# Tuning a minibinder against an RNA methyltransferase

The surface this binder covers on its target, an FCB group RNA methyltransferase (possibly a single domain), mixes hydrophobic side chains with charged residues and exposed loop backbone. The 64-residue minibinder lays two helices across it.

Target sequence: MYDNLFLGLVHHPVYNKNKEIVTTSLTNLDIHDIARTCKTYGIRNYFIINPENAQKDIFNRLKNFWRTGPGKQYNVDRFDAFKLIEFVPDIESAKKWIKERYSQDPILITTSARLVAGSVSYKEMRKIINRSFPKLILFGTGYGMSEELINTSNFHVLRIEGTGPYNHLSVRSAIAITLDRLIGDYE

Starting binder: MSKEEKIQEKLEDLEFILNVVDKFQEEVKNSSDKEEKRVLKKKIRTLLIEADEIKKKIEKLMKQ

This is the structural model for those sequences.
């Protein structure tokens, strides 16, 4: 259990296919599967980072359905995973949430499918996540987080390598692989 | 956790951050790629800001 490791799913600022900065929409899979993965690996909180009020309203309706309505009766595990989720409009709000509770700005860690100068290996990233300061690791939706966000983070995780030129893992897969490499217990 | 243990833990975090800054500074020195240098210098700047924040927290704890 990591009481000072946080994960953020970034809906803005991210790229679309044409390298334009956009906001992406929240999906049911991103809510439930990522929350279950976070709970499995002991992530303290999972931030959904989306500036759109309509998306916040959708999230709140789902949360209420699973917390108090008939949804709770059908899947207790989904309700437990919802307890991890904090919906915030931007990355600064997530950082403020953490600072208010830990009295320290989090170390900001970004990920991407790109080669980025100053990227750190998983071996080195394990050392970072085991420090006492709070950490917020960000994953981008769409075609990835903006270059400016990545370049101004404190650390960037070395990209996941495939066997060929295809490098388009879904964000859910990238999260699962990354968390397992950082936290998972392998023989 | 005692006040002294909190201070020691933050001192170790500060040392860790500063060692990473030193590593990135060496990479800047050894790089011939202008864009790589630019990105590394930005990351150094952000890490120094975090180090200063940790230093201020240590000072606050010492004053109690």
């Amino acid at each position: 259990m990591y009481d000072n490791l946080f994960l953020g799913l970034v809906h803005h600022p991210v790229y679309n296919k044409n390298k334009e900065i956009v906001t992406t929409s929240l999906t049911n899979l991103d809510i439930h599967d990522i929350a279950r993965t976070c709970k499995t690996y002991g992530i303290r909180n999972y931030f959904i980072i989306n500036p759109e009020n309509a998306q916040k309203d959708i999230f709140n309706r789902l949360k209420n359905f699973w917390r108090t309505g008939p949804g709770k009766q059908y899947n207790v595990d989904r309700f437990d995973a919802f307890k991890l989720i904090e919906f915030v409009p931007d990355i600064e709000s997530a950082k403020k949430w953490i600072k208010e509770r830990y009295s320290q700005d989090p170390i900001l860690i970004t990920t991407s499918a790109r080669l980025v100068a100053g990227s750190v290996s998983y071996k080195e990233m394990r050392k970072i996540i085991n420090r006492s300061f709070p950490k917020l690791i960000l994953f981008g939706t769409g075609y990835g987080m903006s270059e400016e966000l990545i370049n101004t983070s404190n650390f960037h995780v070395l990209r996941i390598e495939g066997t060929g030129p295809y490098n388009h893992l879904s964000v859910r897969s990238a999260i699962a692989i990354t968390l397992d490499r950082l936290i998972g217990d392998y023989e | 956790m005692s006040k002294e243990e909190k201070i020691q833990e933050k001192l170790e975090d500060l040392e860790f951050i500063l060692n990473v800054v030193d590593k990135f500074q060496e990479e800047v020195k050894n790089s011939s790629d202008k864009e790589e240098k630019r990105v590394l210098k930005k990351k150094i700047r952000t890490l120094l800001i975090e180090a200063d924040e940790i230093k201020k927290k240590i000072e606050k704890l010492m004053k109690q």

All structures and binding changes here are computed, not measured. Each mutant carries substitutions in the binder and is compared with the current lead, initially the starting design.

## 1. Leu47Ser and Lys57Asp

Problem: In helix 2, Leu47 rests against target Asn154 and Phe155, while Lys57 meets target Gln104 and hydrogen-bonds to Ser103's backbone. With Leu47Ser and Lys57Asp, is binding tightened or loosened?

Solution: Loosened, by the look of the prediction, so the lead stays. Both shorter side chains seem to fall short of their partners, though either could be responsible.

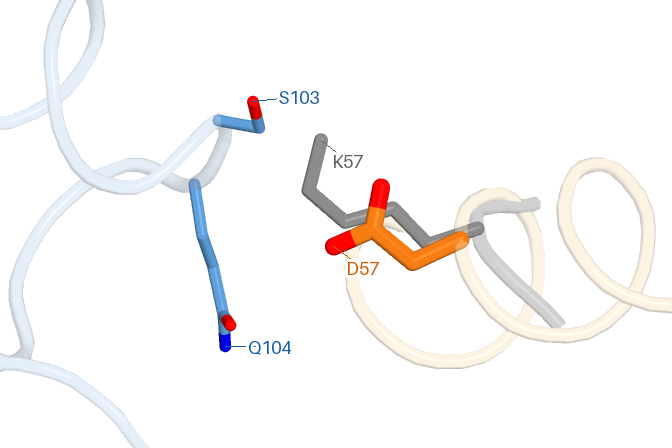
Lys57Asp beside target Ser103 and Gln104, with the old side chain gray, the new one orange and target residues blue. These views use one predicted model apiece and draw its polar contacts as dashes; only those that persist from model to model count as bonds in the text.

## 2. Glu12Phe

Problem: Glu12, in helix 1, grazes target Arg131. Say whether Glu12Phe raises predicted binding.

Solution: It doesn't; it lowers it. The ring gains no real contact, and binder Lys57 loses its backbone hydrogen bond. Removing a negative charge near arginine may contribute.

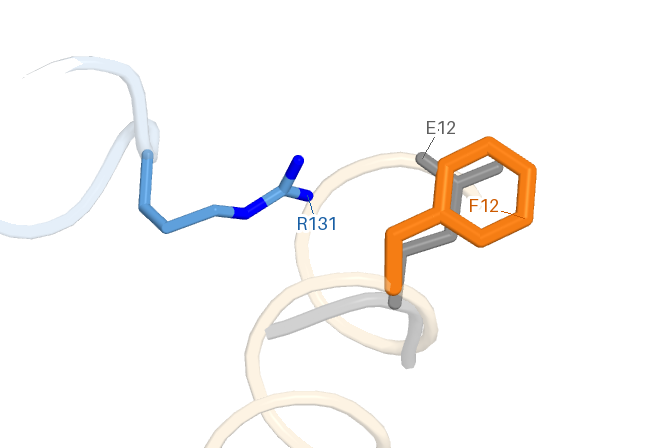
Glu12Phe beside target Arg131.

## 3. Val39Leu

Problem: Val39, in helix 2, sits against target Ala117 and Asn151. Could Val39Leu weaken the interaction?

Solution: Yes, the model suggests it does. Leucine keeps those partners, but binder Phe24 leaves target Gly118 and binder Glu53 loses its salt bridge to target Lys99. Extra bulk may nudge the helices.

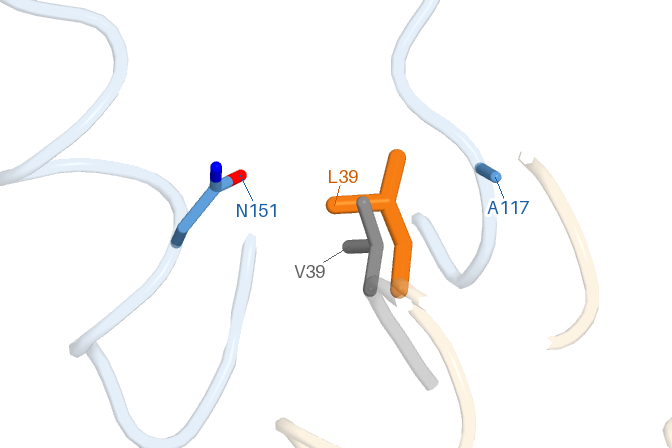
Val39Leu beside target Ala117 and Asn151.

## 4. Thr46Ala and Leu47Asn

Problem: Thr46 hydrogen-bonds to target Asn154, and Leu47 leans on that residue and Phe155. Do Thr46Ala and Leu47Asn tighten or loosen binding?

Solution: They are predicted to tighten it, and this mutant becomes the lead. Ala46 keeps a backbone hydrogen bond, while Asn47 bonds to Asn154's backbone and side chain. An amide plausibly reaches polar partners that serine could not, although neither substitution is tested alone.

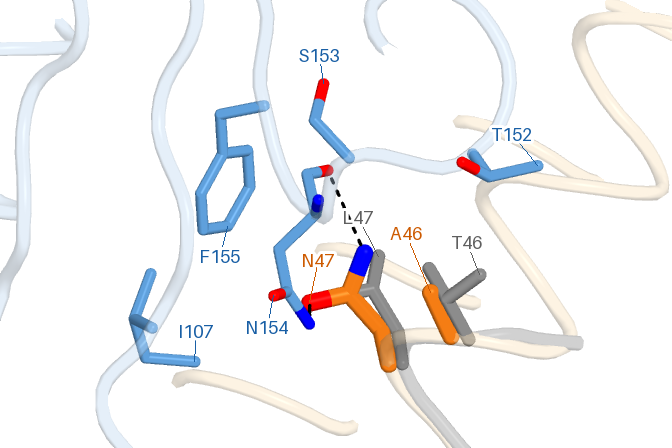
Thr46Ala and Leu47Asn near target Ser153, Asn154 and Phe155.

## 5. Phe16Lys and Lys43Phe

Problem: Phe16, in helix 1, nestles among target Lys127, Ile128, Arg131 and Phe133. Lys43, in helix 2, hydrogen-bonds to target Ser153 and Ile150's backbone. Say whether Phe16Lys with Lys43Phe raises binding.

Solution: It doesn't; predicted binding falls sharply, and no reliable placement emerges. Lysine would bring positive charge into a positive patch, and phenylalanine cannot donate hydrogen bonds. Either might suffice.

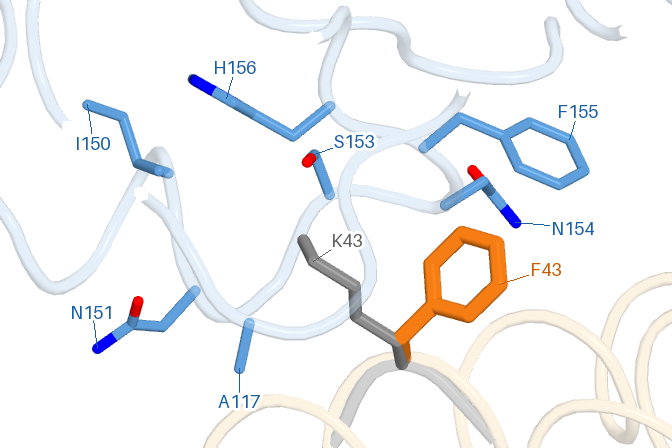
Lys43Phe, overlaid on the lead's pose, near target Ile150 and Ser153.

## 6. Glu27Met

Problem: Glu27, in helix 1, only brushes target Gly118. Could Glu27Met weaken the interaction?

Solution: Unlikely; predicted binding stays similar, and the lead stands. Methionine remains peripheral, and binder Leu40 slips off target Ala117 at no evident cost.

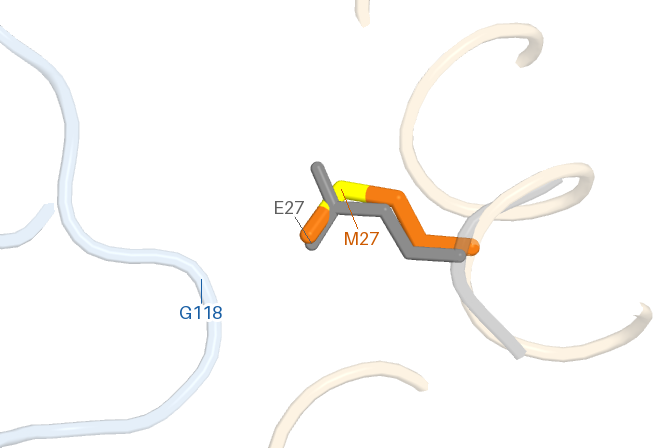
Glu27Met beside target Gly118.

## 7. Asp13Trp

Problem: Asp13, in helix 1, forms a salt bridge with target Arg131, hydrogen-bonds to Ser132 and touches Phe133. With Asp13Trp, is binding tightened or loosened?

Solution: Greatly loosened, according to the model, which cannot settle on a pose. A bulky, uncharged ring probably cannot replace the carboxylate's polar network.

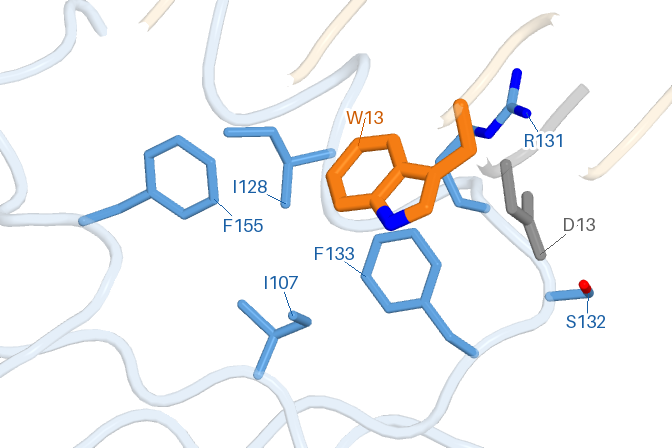
Asp13Trp near target Arg131, Ser132 and Phe133.

## 8. Phe16Tyr

Problem: Phe16 contacts target Lys127, Ile128, Arg131 and Phe133. Say whether Phe16Tyr raises binding.

Solution: It doesn't; predicted binding is flat, so phenylalanine stays. Tyrosine keeps Ile128 and Arg131 and hydrogen-bonds to target Glu124, perhaps offsetting its lost packing with Lys127 and Phe133.

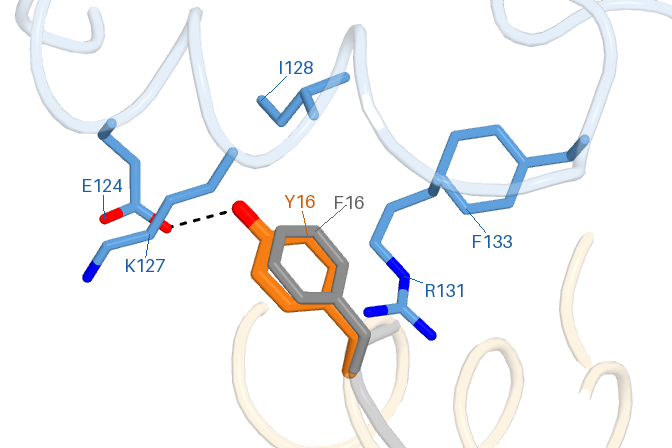
Phe16Tyr among target Glu124, Lys127, Ile128, Arg131 and Phe133.

## 9. Val20Ala and Glu36Asp

Problem: Val20, in helix 1, touches target Phe155, and Glu36, in helix 2, touches target Ala117. Could Val20Ala with Glu36Asp weaken the interaction?

Solution: Unlikely; the pair is predicted to strengthen it and joins the lead. Both residues keep their partners, and binder Ile17 now reaches Phe155. Smaller side chains may allow closer seating, though their separate contributions are unknown.

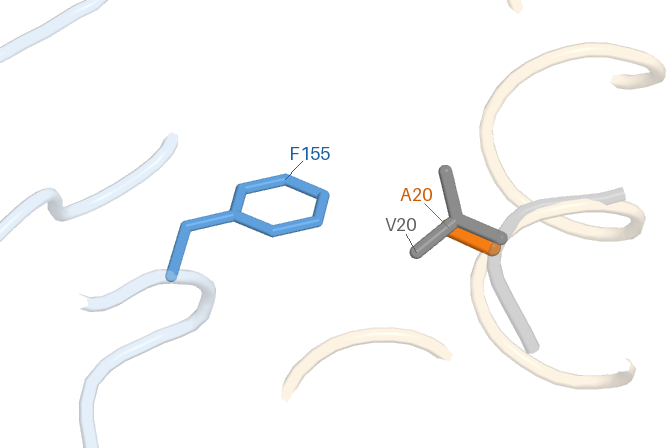
Val20Ala beside target Phe155.

## 10. Lys23Phe and Leu40Lys

Problem: Lys23, in helix 1, pairs with target Glu124, and Leu40, in helix 2, covers target Ala117. With Lys23Phe and Leu40Lys, is binding tightened or loosened?

Solution: Much loosened in the prediction, leaving no trustworthy pose. The mutant removes a salt bridge and puts charge against a nonpolar spot, and either could be costly.

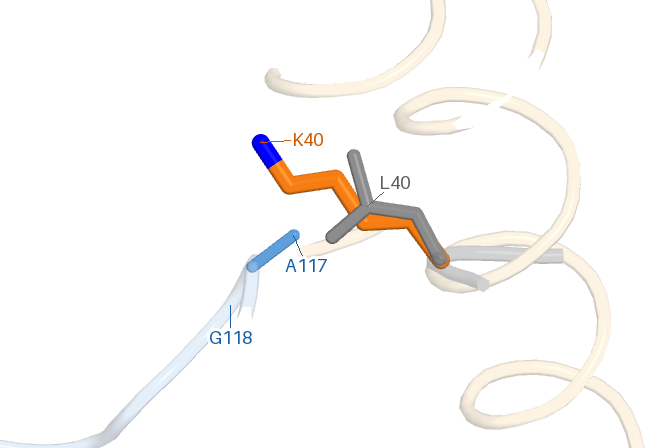
Leu40Lys near target Ala117 and Gly118.

## 11. Gln25Arg

Problem: Gln25, in helix 1, makes no lasting contact with the target. Say whether Gln25Arg raises predicted binding.

Solution: It does, giving a new lead. Arginine makes no lasting contact either, so the contacts leave this gain unexplained.

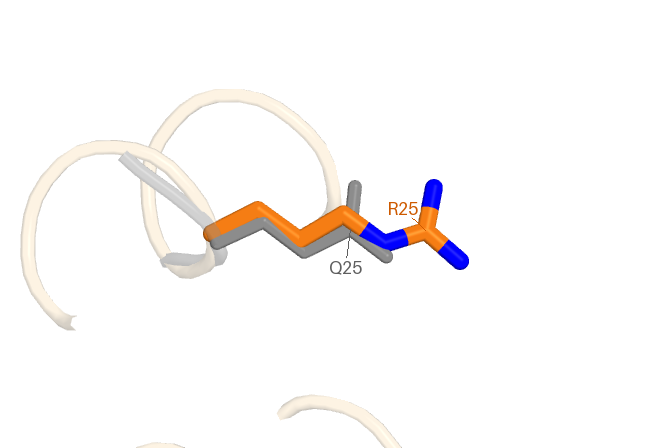
Gln25Arg, with no target residue close enough to draw.

## 12. Lys23Arg

Problem: In the current lead, Lys23 only skims target Glu124. Could Lys23Arg weaken the interaction?

Solution: Unlikely; computed binding stays similar, and lysine remains. Arginine forms a salt bridge with Glu124, but competition from water may make it worth little.

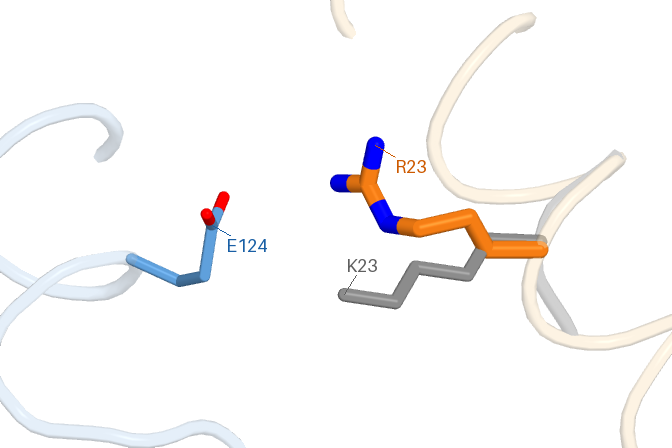
Lys23Arg beside target Glu124.

## 13. Asp13Lys and Val39His

Problem: Asp13 engages target Arg131, Ser132 and Phe133, while Val39 meets target Ala117 and Asn151. Do Asp13Lys and Val39His tighten or loosen binding?

Solution: They loosen it greatly, by the model's reckoning. Lys13 leaves Arg131 and Ser132 for target Asp105's backbone. His39 hydrogen-bonds to Asn151 but loses Ala117, and binder Ile17 leaves both target phenylalanines. Charge reversal beside arginine and crowding at position 39 are both plausible causes.

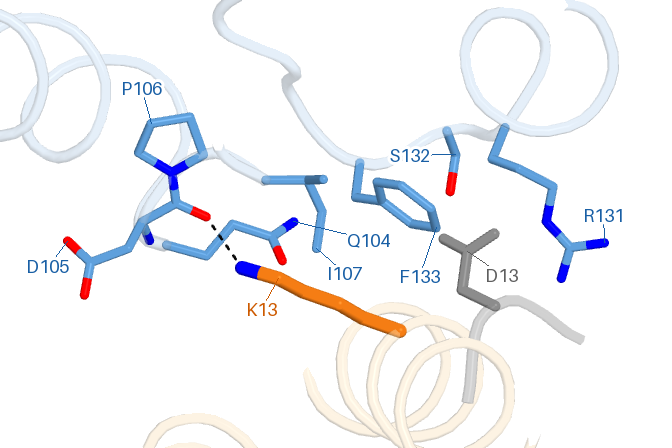
Asp13Lys near target Asp105, Arg131, Ser132 and Phe133.

## 14. Lys37Ile and Lys42Ser

Problem: In helix 2, Lys37 has no stable partner on the target, while Lys42 pairs with target Glu148 and touches Asn151. Say whether Lys37Ile with Lys42Ser raises binding.

Solution: It doesn't; modelled binding is flat, and the lead is unchanged. Ile37 stays clear of the target. Ser42 hydrogen-bonds to Asn151's backbone, possibly compensating for the lost salt bridge.

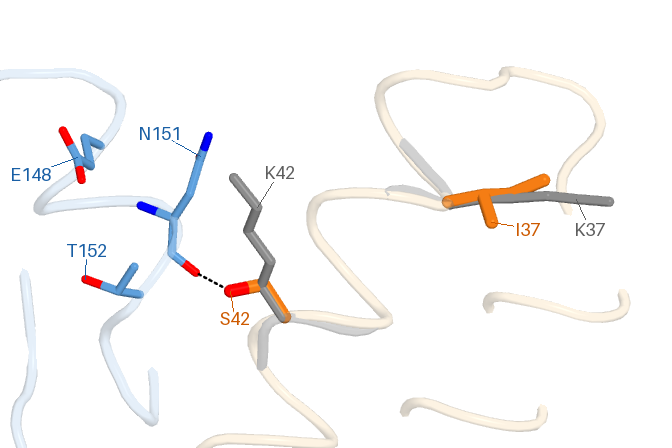
Lys42Ser and Lys37Ile, with target Glu148, Asn151 and Thr152.

## 15. Asp36Trp and Lys43Glu

Problem: Asp36 touches target Ala117, and Lys43 hydrogen-bonds to target Ile150 and Ser153. Could Asp36Trp with Lys43Glu weaken the interaction?

Solution: Yes, predicted binding drops steeply. The binder relocates, with Trp36 against target Ile58, Arg61 and Leu62, and Glu43 bonding to target Asn28 and His32. Glutamate cannot donate to backbone carbonyls, and tryptophan may crowd the original site.

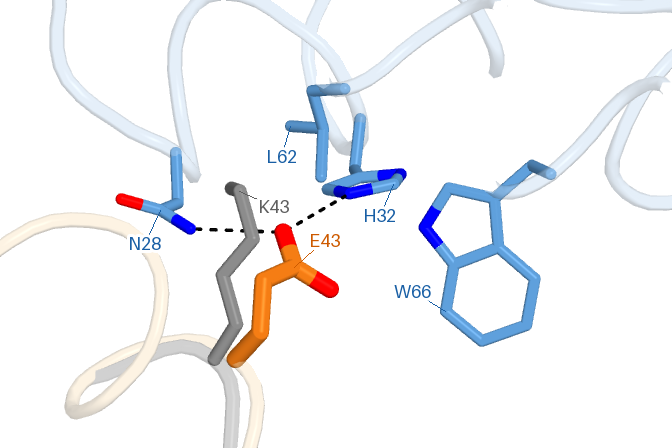
Lys43Glu, with the lead overlaid on the mutant's pose, near target Asn28, His32 and Leu62.

## 16. Asp13Glu

Problem: Asp13 bonds to target Arg131 and Ser132 and lies against Phe133. With Asp13Glu, is binding tightened or loosened?

Solution: Seemingly neither, in the model, so aspartate stays. Glutamate loses the salt bridge but hydrogen-bonds to target Gln104, Ser132 and Phe133's backbone. A carboxylate here apparently has more than one workable arrangement.

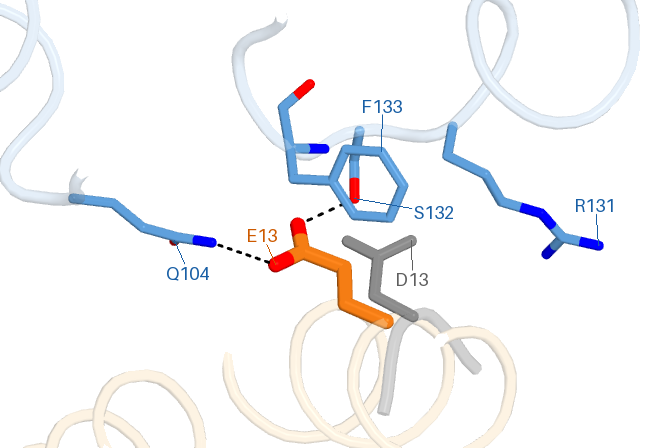
Asp13Glu among target Gln104, Arg131, Ser132 and Phe133.

## 17. Ile17Glu and Ile54Leu

Problem: Ile17, in helix 1, presses against target Phe133 and Phe155. Ile54, in helix 2, grazes target Gln104 and Phe133. Say whether Ile17Glu with Ile54Leu raises binding.

Solution: It doesn't; predicted binding declines, and the lead holds. Glu17 hardly reaches the rings, and Leu54 only brushes Gln104. Lost hydrophobic packing at position 17 is the likelier cause, though it is not isolated.

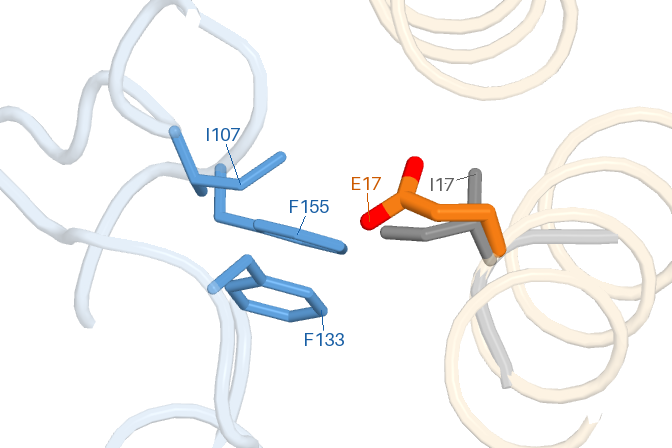
Ile17Glu near target Ile107, Phe133 and Phe155.

## What this target wants

The best design carries Val20Ala, Gln25Arg, Glu36Asp, Thr46Ala and Leu47Asn. It is predicted to bind far better than the start, with a confidently modelled interface.

Final binder: MSKEEKIQEKLEDLEFILNAVDKFREEVKNSSDKEDKRVLKKKIRANLIEADEIKKKIEKLMKQ

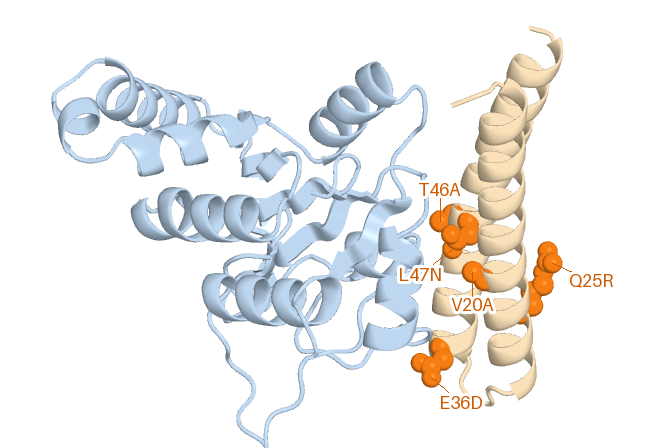
The final complex, with the target pale blue, the binder pale orange and side chains that differ from the start as orange spheres.

On binder helix 1, the predictions favor a carboxylate at 13 beside target Ser132, an aromatic ring at 16 against target Ile128 and Arg131, and hydrophobic Ile17 with small Ala20 at the target's phenylalanines. Arg25 is favored for reasons unknown.

On helix 2, they favor Asp36, Val39 and Leu40 around target Ala117, Lys43 donating hydrogen bonds to target Ile150 and Ser153, and Ala46 with Asn47 at target Asn154. Much of this evidence comes from paired substitutions.

They disfavor tryptophan or lysine at 13, phenylalanine at 12, added bulk at 39, charge on the nonpolar contacts at 16, 17 and 40, and losing Lys43. New polar contacts at 23 or 42 bring no predicted gain.